User: The target is a bacterial SnoaL-like domain-containing protein.

Target sequence: MNTQQKNLDVVRRYLASIGQGDQEATLSFFADDVVQEEFPNRLMPQGATRDLEAIREGGRRGAKVMAAQRYEVLNAMASGEQVAVEVVWVGTLAVPFGSIPVGGEMRARFAIFVTLRDGKIVRQHNYDCFDP

Starting minibinder: SEEVAKRVLDILKDFLDTDIDNSGELIALVPAFRVAYKYYKNGDEEPKEIIRKAAEKYLKVREEMIKEEGEFKGFDEEDYKELKKILEEVKKQ

Computed backbone of the complex, before any changes:
Amino acid sequence: MNTQQKNLDVVRRYLASIGQGDQEATLSFFADDVVQEEFPNRLMPQGATRDLEAIREGGRRGAKVMAAQRYEVLNAMASGEQVAVEVVWVGTLAVPFGSIPVGGEMRARFAIFVTLRDGKIVRQHNYDCFDP
Amino acid sequence: SEEVAKRVLDILKDFLDTDIDNSGELIALVPAFRVAYKYYKNGDEEPKEIIRKAAEKYLKVREEMIKEEGEFKGFDEEDYKELKKILEEVKKQ
């Protein structure tokens, strides 16, 4: 596989690992110096910028709230060291959130841009369009 | 249910030991307060103490965000009123 195909595979496996609930597998996709940036959106009005430890902590907290998550990849593209994916995200709640009960679903469309170095994610940009 | 109530109480307990600097994560705690208070308000003292401490921390963190940024970034007026009401009710007990 060429580098772009390998990077596409890394990002697909990364997203799948989140759906499998294996936090250590998910964290293994990041370089130690990763910067993850979530731009402002309905659920994160300020957005967020995270280093590896903040990603770890967010995953730990998210696991208390979500019973399950899944990503459905609609489009995936690679160019240079970057991968861009368009996904449908669905999260199933373990606790109530807003008007959504336990077992109910949250849904969003995400655009995710990832820069990789030696098969590890060094930069991630999320544009998260949560359903109303 | 008792299972959900225990989960939301654990979330509030975790919040007591966690630094939150994001308004979205703060607002996301409000459903946990609602469920925990409804379930535990007439019961044992320990859960009520956790709810009280977490509500006090919520309000303090919110004030710090306003002081730091000049405003609270996110719409939370009804949530804020609800949290204050829960805190006042727990203090009466």
């Amino acid at each position: 596989m060429n580098t772009q195909q390998k990077n596409l595979d890394v990002v697909r496996r990364y997203l799948a690992s989140i759906g499998q609930g294996d936090q250590e597998a998910t964290l293994s996709f990041f370089a130690d110096d990763v910067v993850q940036e979530e731009f402002p959106n309905r659920l994160m009005p300020q957005g967020a910028t995270r280093d590896l430890e903040a990603i770890r902590e967010g995953g730990r907290r998210g696991a208390k709230v979500m019973a399950a998550q899944r990503y459905e990849v609609l489009n995936a593209m690679a160019s240079g060291e970057q991968v861009a994916v368009e996904v449908v995200w669905v999260g199933t709640l373990a606790v109530p959130f807003g008007s959504i009960p336990v077992g109910g679903e949250m849904r969003a469309r995400f655009a995710i841009f990832v820069t990789l170095r030696d098969g590890k994610i060094v930069r991630q940009h999320n544009y998260d369009c949560f359903d109303p | 249910s008792e299972e959900v109530a225990k989960r939301v109480l654990d979330i509030l307990k975790d919040f007591l030991d966690t630094d939150i600097d994001n308004s979205g994560e703060l607002i996301a705690l409000v459903p946990a307060f609602r469920v925990a208070y409804k379930y535990y308000k007439n019961g044992d003292e320990e859960p009520k103490e956790i709810i009280r401490k977490a509500a006090e921390k919520y309000l303090k963190v919110r004030e710090e965000m306003i002081k730091e940024e000049g405003e609270f970034k996110g719409f939370d007026e009804e949530d804020y009123k609800e949290l204050k009401k829960i805190l006042e009710e727990v203090k009466k007990q």

Advisor: All structures and binding effects here are computed predictions, not experimental measurements.

User: What do D14E and N22L do in the first trial?

Advisor: Binder Asp14 forms a salt bridge with target Arg60, rests against Lys64 and lies near the like-charged Glu57. Binder Asn22, in a loop, touches target Met44 and hydrogen-bonds to the Gly47 backbone. The pair is predicted to be strongly deleterious, with no reliable binding pose. Leucine's side chain cannot make that hydrogen bond, which may contribute. The starting design remains the parent, which only a beneficial trial replaces.

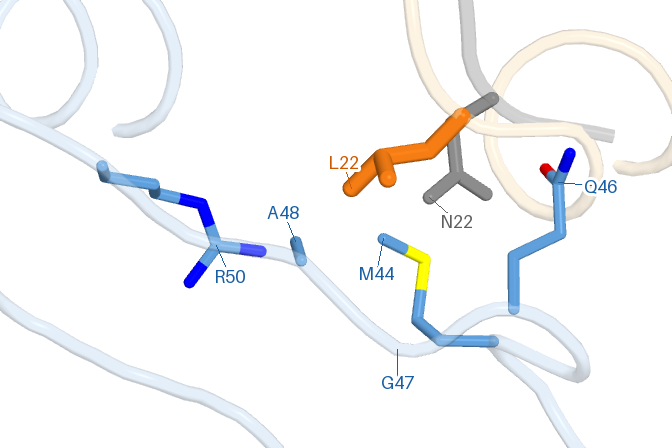
N22L on the parent's pose near target Met44 and Gly47, with the old side chain gray, the new one orange and target residues blue. Here and below, any dashes link polar atoms that lie close in one sampled model; the text counts only contacts that most of the models share.

User: What about F72N?

Advisor: Binder Phe72 sits in a loop without lasting target contact. The predicted effect is negative. Asn72 makes no steady contact either, but other binder residues lose packing on target Val95 and Phe97 and a hydrogen bond to Gln46, suggesting an indirect shift.

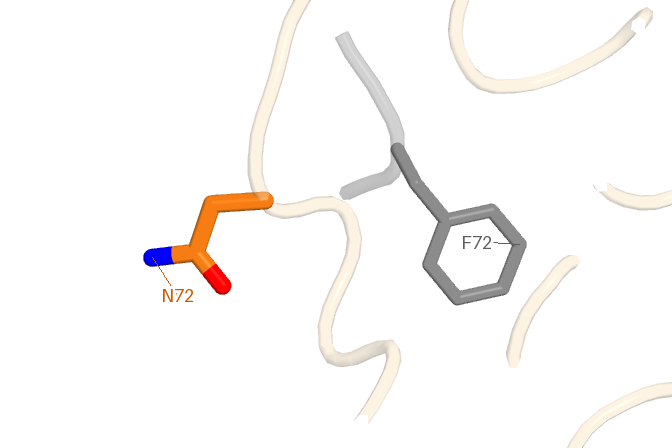
F72N, with no target residue close enough to draw.

User: And S23T with E25R?

Advisor: In binder helix 2, Ser23 hydrogen-bonds to target Gln46 through both backbone and side chain, while Glu25 pairs with target Arg61. The predicted effect is strongly negative, and the binder finds no convincing placement. Reversing the charge facing Arg61 plausibly turns attraction into repulsion, though threonine may also matter.

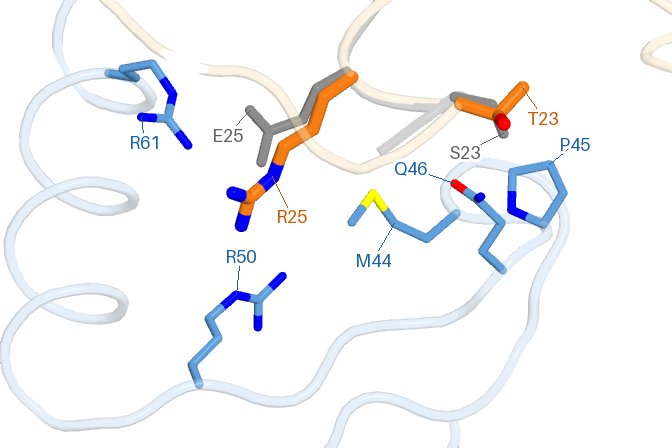
S23T and E25R on the parent's pose, near target Gln46 and Arg61.

User: How do D14Q and D21T fare?

Advisor: Binder Asp14 bridges to target Arg60, and binder Asp21, in a loop, only grazes target Gln46. Together the swaps are predicted to be highly deleterious. No dependable pose emerges, perhaps because uncharged glutamine cannot keep the salt bridge.

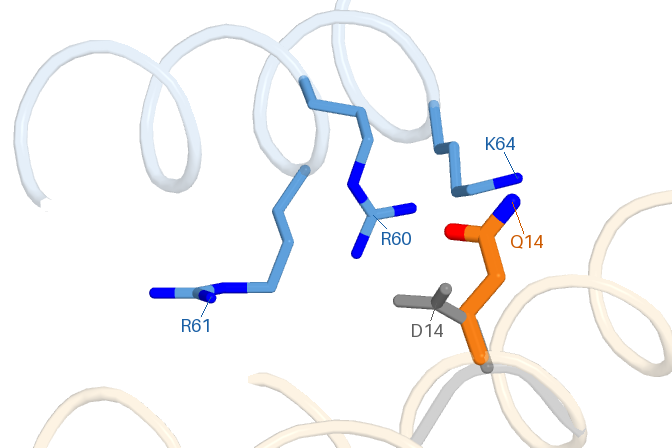
D14Q on the parent's pose, beside target Arg60, Arg61 and Lys64.

User: What if R7Q accompanies D14R?

Advisor: In binder helix 1, Arg7 lies against target Ala94 and Val95 and hydrogen-bonds to the Ala94 backbone, while Asp14 pairs with target Arg60. This trial has a large negative predicted effect, leaving the pose uncertain. Arginine at 14 would face a positively charged patch, a likely source of repulsion.

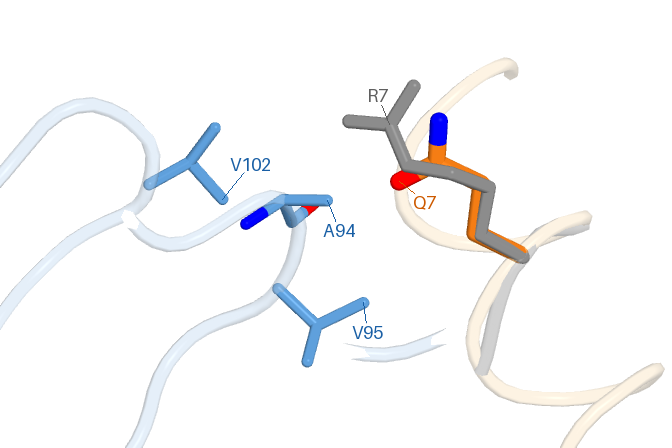
R7Q on the parent's pose, near target Ala94, Val95 and Val102.

User: What comes of T18D with E69R?

Advisor: Binder Thr18, in a loop, touches target Arg61, and Glu69 in binder helix 3 hydrogen-bonds to target Gln46. The combination is predicted to be deleterious. Asp18 gains salt bridges to target Arg60 and Arg61 but approaches Glu57, and Arg69 merely rests against Gln46. Binder Asn22 and Ser23 also lose hydrogen bonds to target Gly47 and Gln46, which may outweigh the new charge pairs.

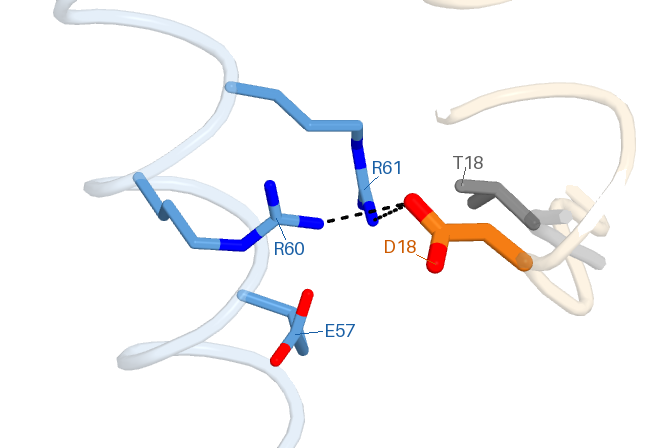
T18D among target Glu57, Arg60 and Arg61.

User: And S23A alone?

Advisor: Binder Ser23 hydrogen-bonds to target Gln46. Removing its hydroxyl is predicted to be deleterious. Ala23 hardly reaches Gln46, suggesting that those bonds help secure this target loop.

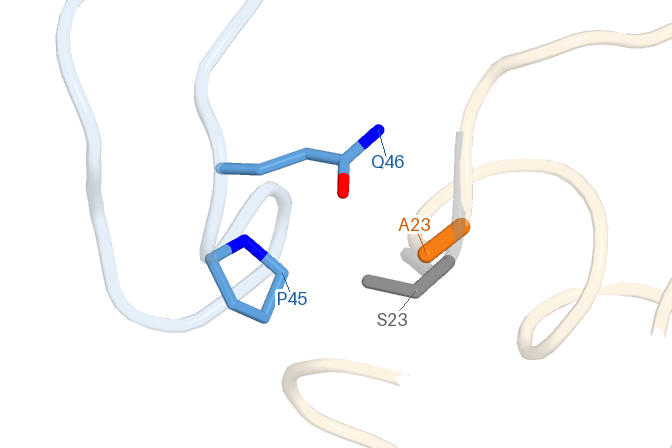
S23A beside target Pro45 and Gln46.

User: What does P31D do?

Advisor: Pro31, in binder helix 2, sits against target Phe97. The predicted effect is strongly negative, with no trustworthy pose. A carboxylate probably pays heavily for shedding water beside that aromatic ring.

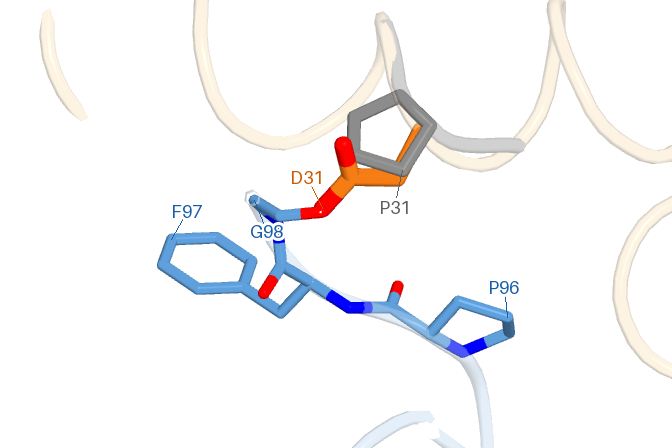
P31D on the parent's pose, near target Pro96 and Phe97.

User: How about A28F with Q93S?

Advisor: Ala28 in binder helix 2 touches target Phe97, while the binder's terminal Gln93 has no stable contact. The pair is predicted to be beneficial and becomes the parent. Phe28 reaches target Leu43, Val65, Leu93, Val95 and Phe97, and binder Ile27 gains packing, although some contacts elsewhere lapse. Ser93 stays unengaged, so filling this hydrophobic pocket is the likelier cause, though neither swap is tested alone.

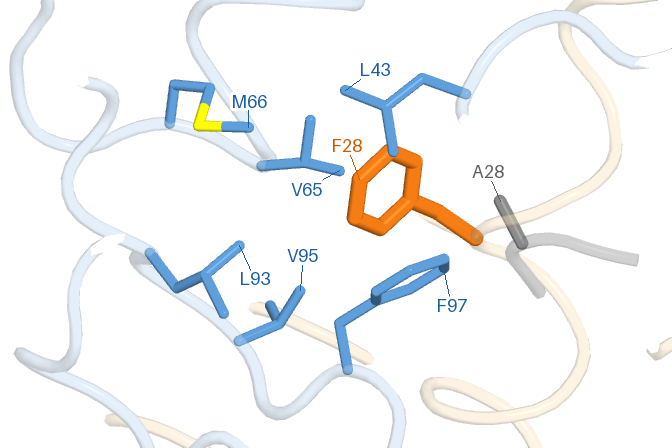
A28F among target Leu43, Val65, Leu93, Val95 and Phe97.

User: What happens with I27K and F72N?

Advisor: Binder Ile27 lies against target Leu43, Pro45 and Phe97, and binder Phe72 now touches target Gln46. The predicted effect is positive, so both swaps carry forward. Lys27 only brushes Phe97 and Asn72 disengages, but binder Pro31 meets target Pro96 and Phe97, and the binder's Lys73 backbone bonds to Gln46. Since F72N alone is deleterious in the starting design, the gain may come from Lys27 or the changed surroundings.

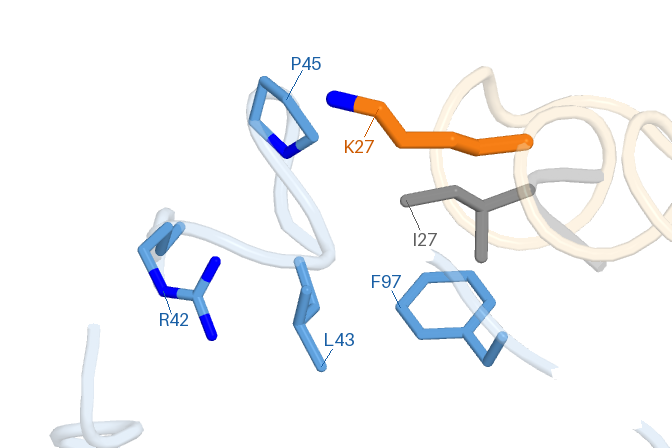
I27K near target Leu43, Pro45 and Phe97.

User: And D10E with K27W?

Advisor: Asp10 in binder helix 1 forms a salt bridge with target Lys64, and binder Lys27 skims target Phe97. These swaps are predicted to be strongly deleterious. Glu10 loses the bridge. Trp27 reaches target Leu43, Met66 and Phe97, but binder Phe28 loses Phe97, so the large rings may compete for space.

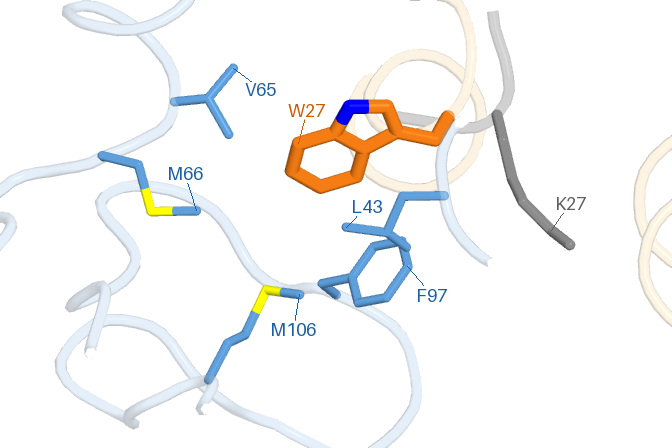
K27W near target Leu43, Met66 and Phe97.

User: What about R7V plus D14W?

Advisor: Binder Arg7 bonds to the target's Ala94 backbone, and binder Asp14 pairs with target Arg60. A large negative effect is predicted, without a credible pose. Neither hydrophobic replacement can reproduce those polar links, which probably loosens helix 1 from the target.

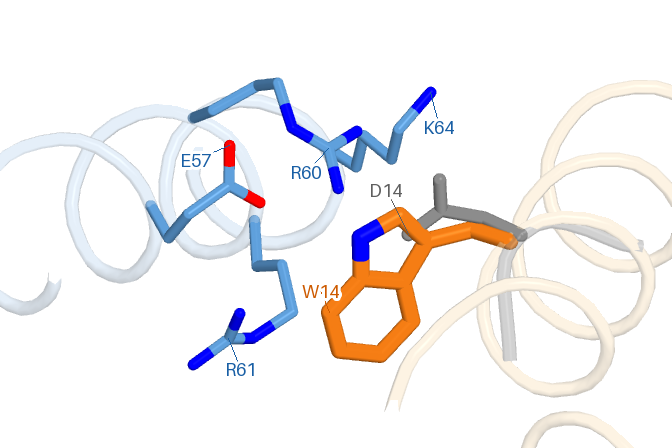
D14W on the parent's pose, near target Glu57, Arg60 and Lys64.

User: How do S23L and G24W fare?

Advisor: Binder Ser23 bonds to target Gln46, and its neighbor Gly24 lightly brushes the target loop from Leu43 to Gln46. The predicted effect is negative. Leu23 touches target Pro45, and Trp24 meets target Leu43, Met44 and Met106. That packing apparently fails to repay the hydrogen bonds to Gln46 lost at binder positions 23 and 73.

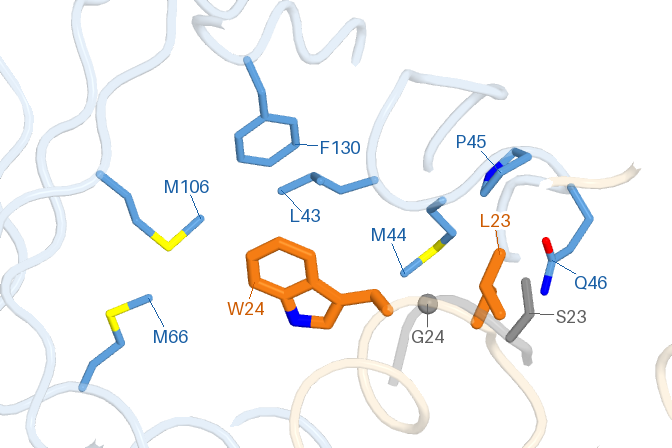
S23L and G24W near target Leu43, Met44, Pro45, Gln46 and Met106.

User: What of T18Y with S23N?

Advisor: Binder Thr18 leans on target Arg61, and binder Ser23 holds target Gln46. Replacing both is predicted to be highly deleterious. Tyr18 and Asn23 make only glancing contacts, suggesting that these larger side chains fit poorly despite being able to hydrogen-bond.

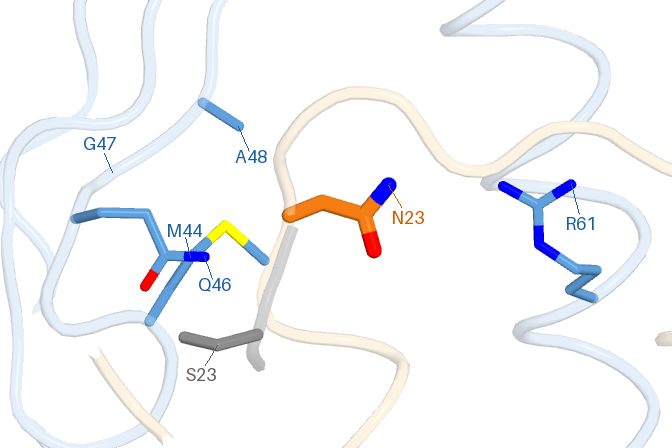
S23N near target Met44, Gln46 and Gly47, with the parent laid onto the new pose.

User: And T18S with F28L?

Advisor: Binder Thr18 touches target Arg61, and in this parent Phe28 sits against target Val65 and Phe97. The predicted effect is strongly negative. Ser18 has no persistent contact, and Leu28 keeps only Phe97. Both smaller side chains probably leave useful packing unmade.

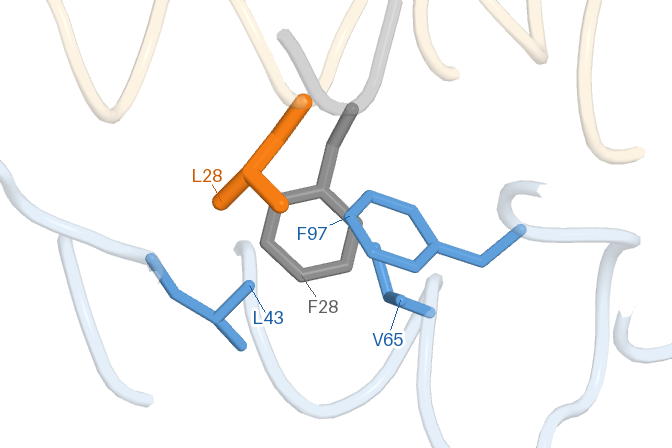
F28L beside target Leu43, Val65 and Phe97.

User: What does I86M do?

Advisor: Ile86, in binder helix 4, has no steady contact with the target. The swap is predicted to be deleterious. Met86 has none either, while binder Arg7 gains a hydrogen bond to the target's Lys64 backbone and binder Lys73 packs against target Gln46. The contacts do not explain this result.

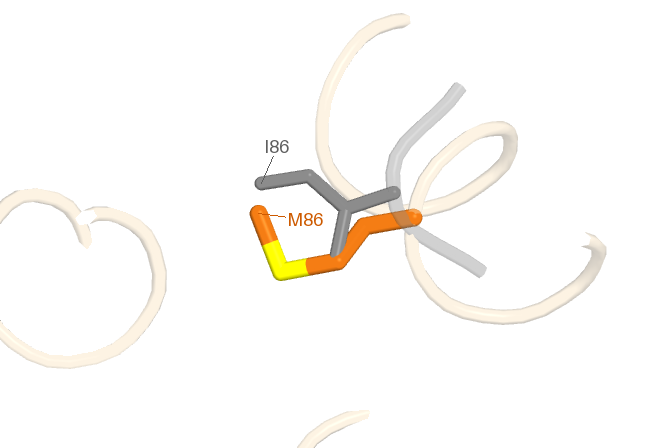
I86M, with no target residue near enough to show.

User: How about F28L with E69N?

Advisor: Binder Phe28 contacts target Val65 and Phe97, and binder Glu69 rests on target Gln46. This pair is predicted to be strongly deleterious. Leu28 again loses Val65, and Asn69 scarcely meets Gln46. Both trials containing F28L suggest that leucine underfills the pocket, though neither isolates it.

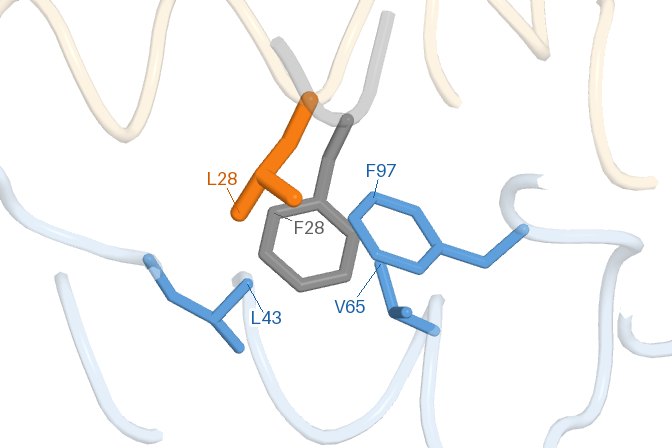
F28L with target Leu43, Val65 and Phe97.

User: And G24W by itself?

Advisor: Binder Gly24 just skirts target Leu43 through Gln46. The predicted effect is large and negative. Trp24 packs against target Leu43 and Met44, and binder Glu25 gains packing on target Arg61, so the contacts alone offer no explanation. Bulk this close to the target loop may strain the fit, with the penalty milder when S23L accompanies it.

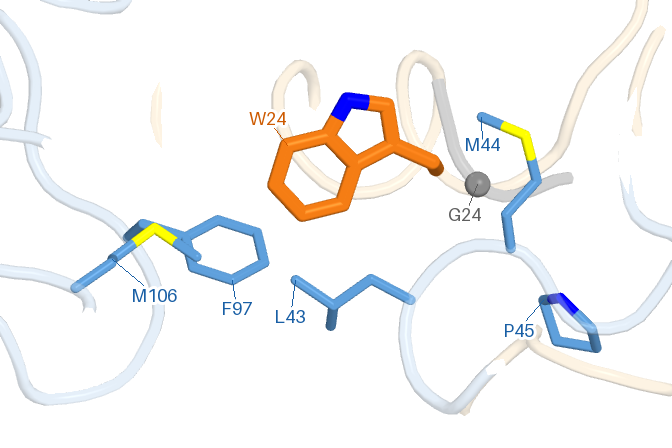
G24W near target Leu43, Met44 and Pro45.

User: What happens with P31G?

Advisor: Binder Pro31 lies against target Pro96 and Phe97. The swap is predicted to be beneficial and is kept. Gly31 only grazes Pro96, and binder Arg7 loses target Val95, but binder Phe28 gains target Leu43, Met66 and Leu93. Removing the proline ring without adding aspartate's charge may let Phe28 settle deeper.

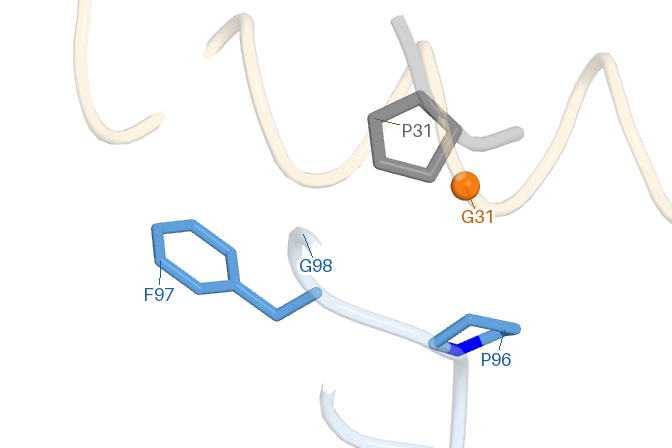
P31G beside target Pro96, Phe97 and Gly98.

User: Which design is best overall?

Advisor: It carries I27K, A28F, P31G, F72N and Q93S, whose combined predicted effect is strongly positive relative to the start, with a confidently modelled interface.

Final sequence: SEEVAKRVLDILKDFLDTDIDNSGELKFLVGAFRVAYKYYKNGDEEPKEIIRKAAEKYLKVREEMIKEEGENKGFDEEDYKELKKILEEVKKS

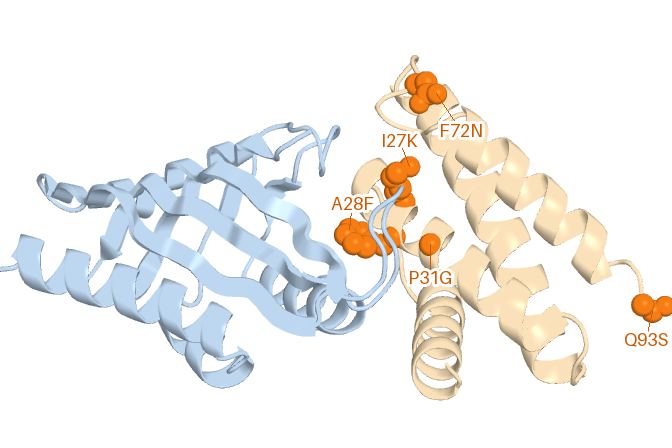
The final complex, with the target pale blue, the binder pale orange and side chains that differ from the start as orange spheres.

User: What does this target want from a binder?

Advisor: The predictions favor phenylalanine at binder position 28, filling the hydrophobic pocket of target Leu43, Val65, Met66, Leu93, Val95, Phe97 and Met106. They favor neighbors that leave it room: glycine at 24 and 31, and flexible lysine at 27.

Around that core, the favored binder keeps Asp10, Asp14 and Glu25 opposite target Lys64, Arg60 and Arg61, respectively, with Thr18 also against Arg61. Binder Asn22, Ser23, Glu69 and the Lys73 backbone hydrogen-bond to the target loop at Gln46 and Gly47. Binder Val4, Arg7, Val8 and Val35 cover the target loop from Ala94 to Val102. Among these, only Ser23 is tested alone, so the others' individual importance is less certain.

The predictions disfavor aspartate at 31, tryptophan at 24 and losing serine at 23. Paired swaps also argue against positive charge at 14 or 25, tryptophan at 27 and leucine at 28. Extra contacts do not by themselves improve predicted binding, so each gain needs weighing against what it displaces.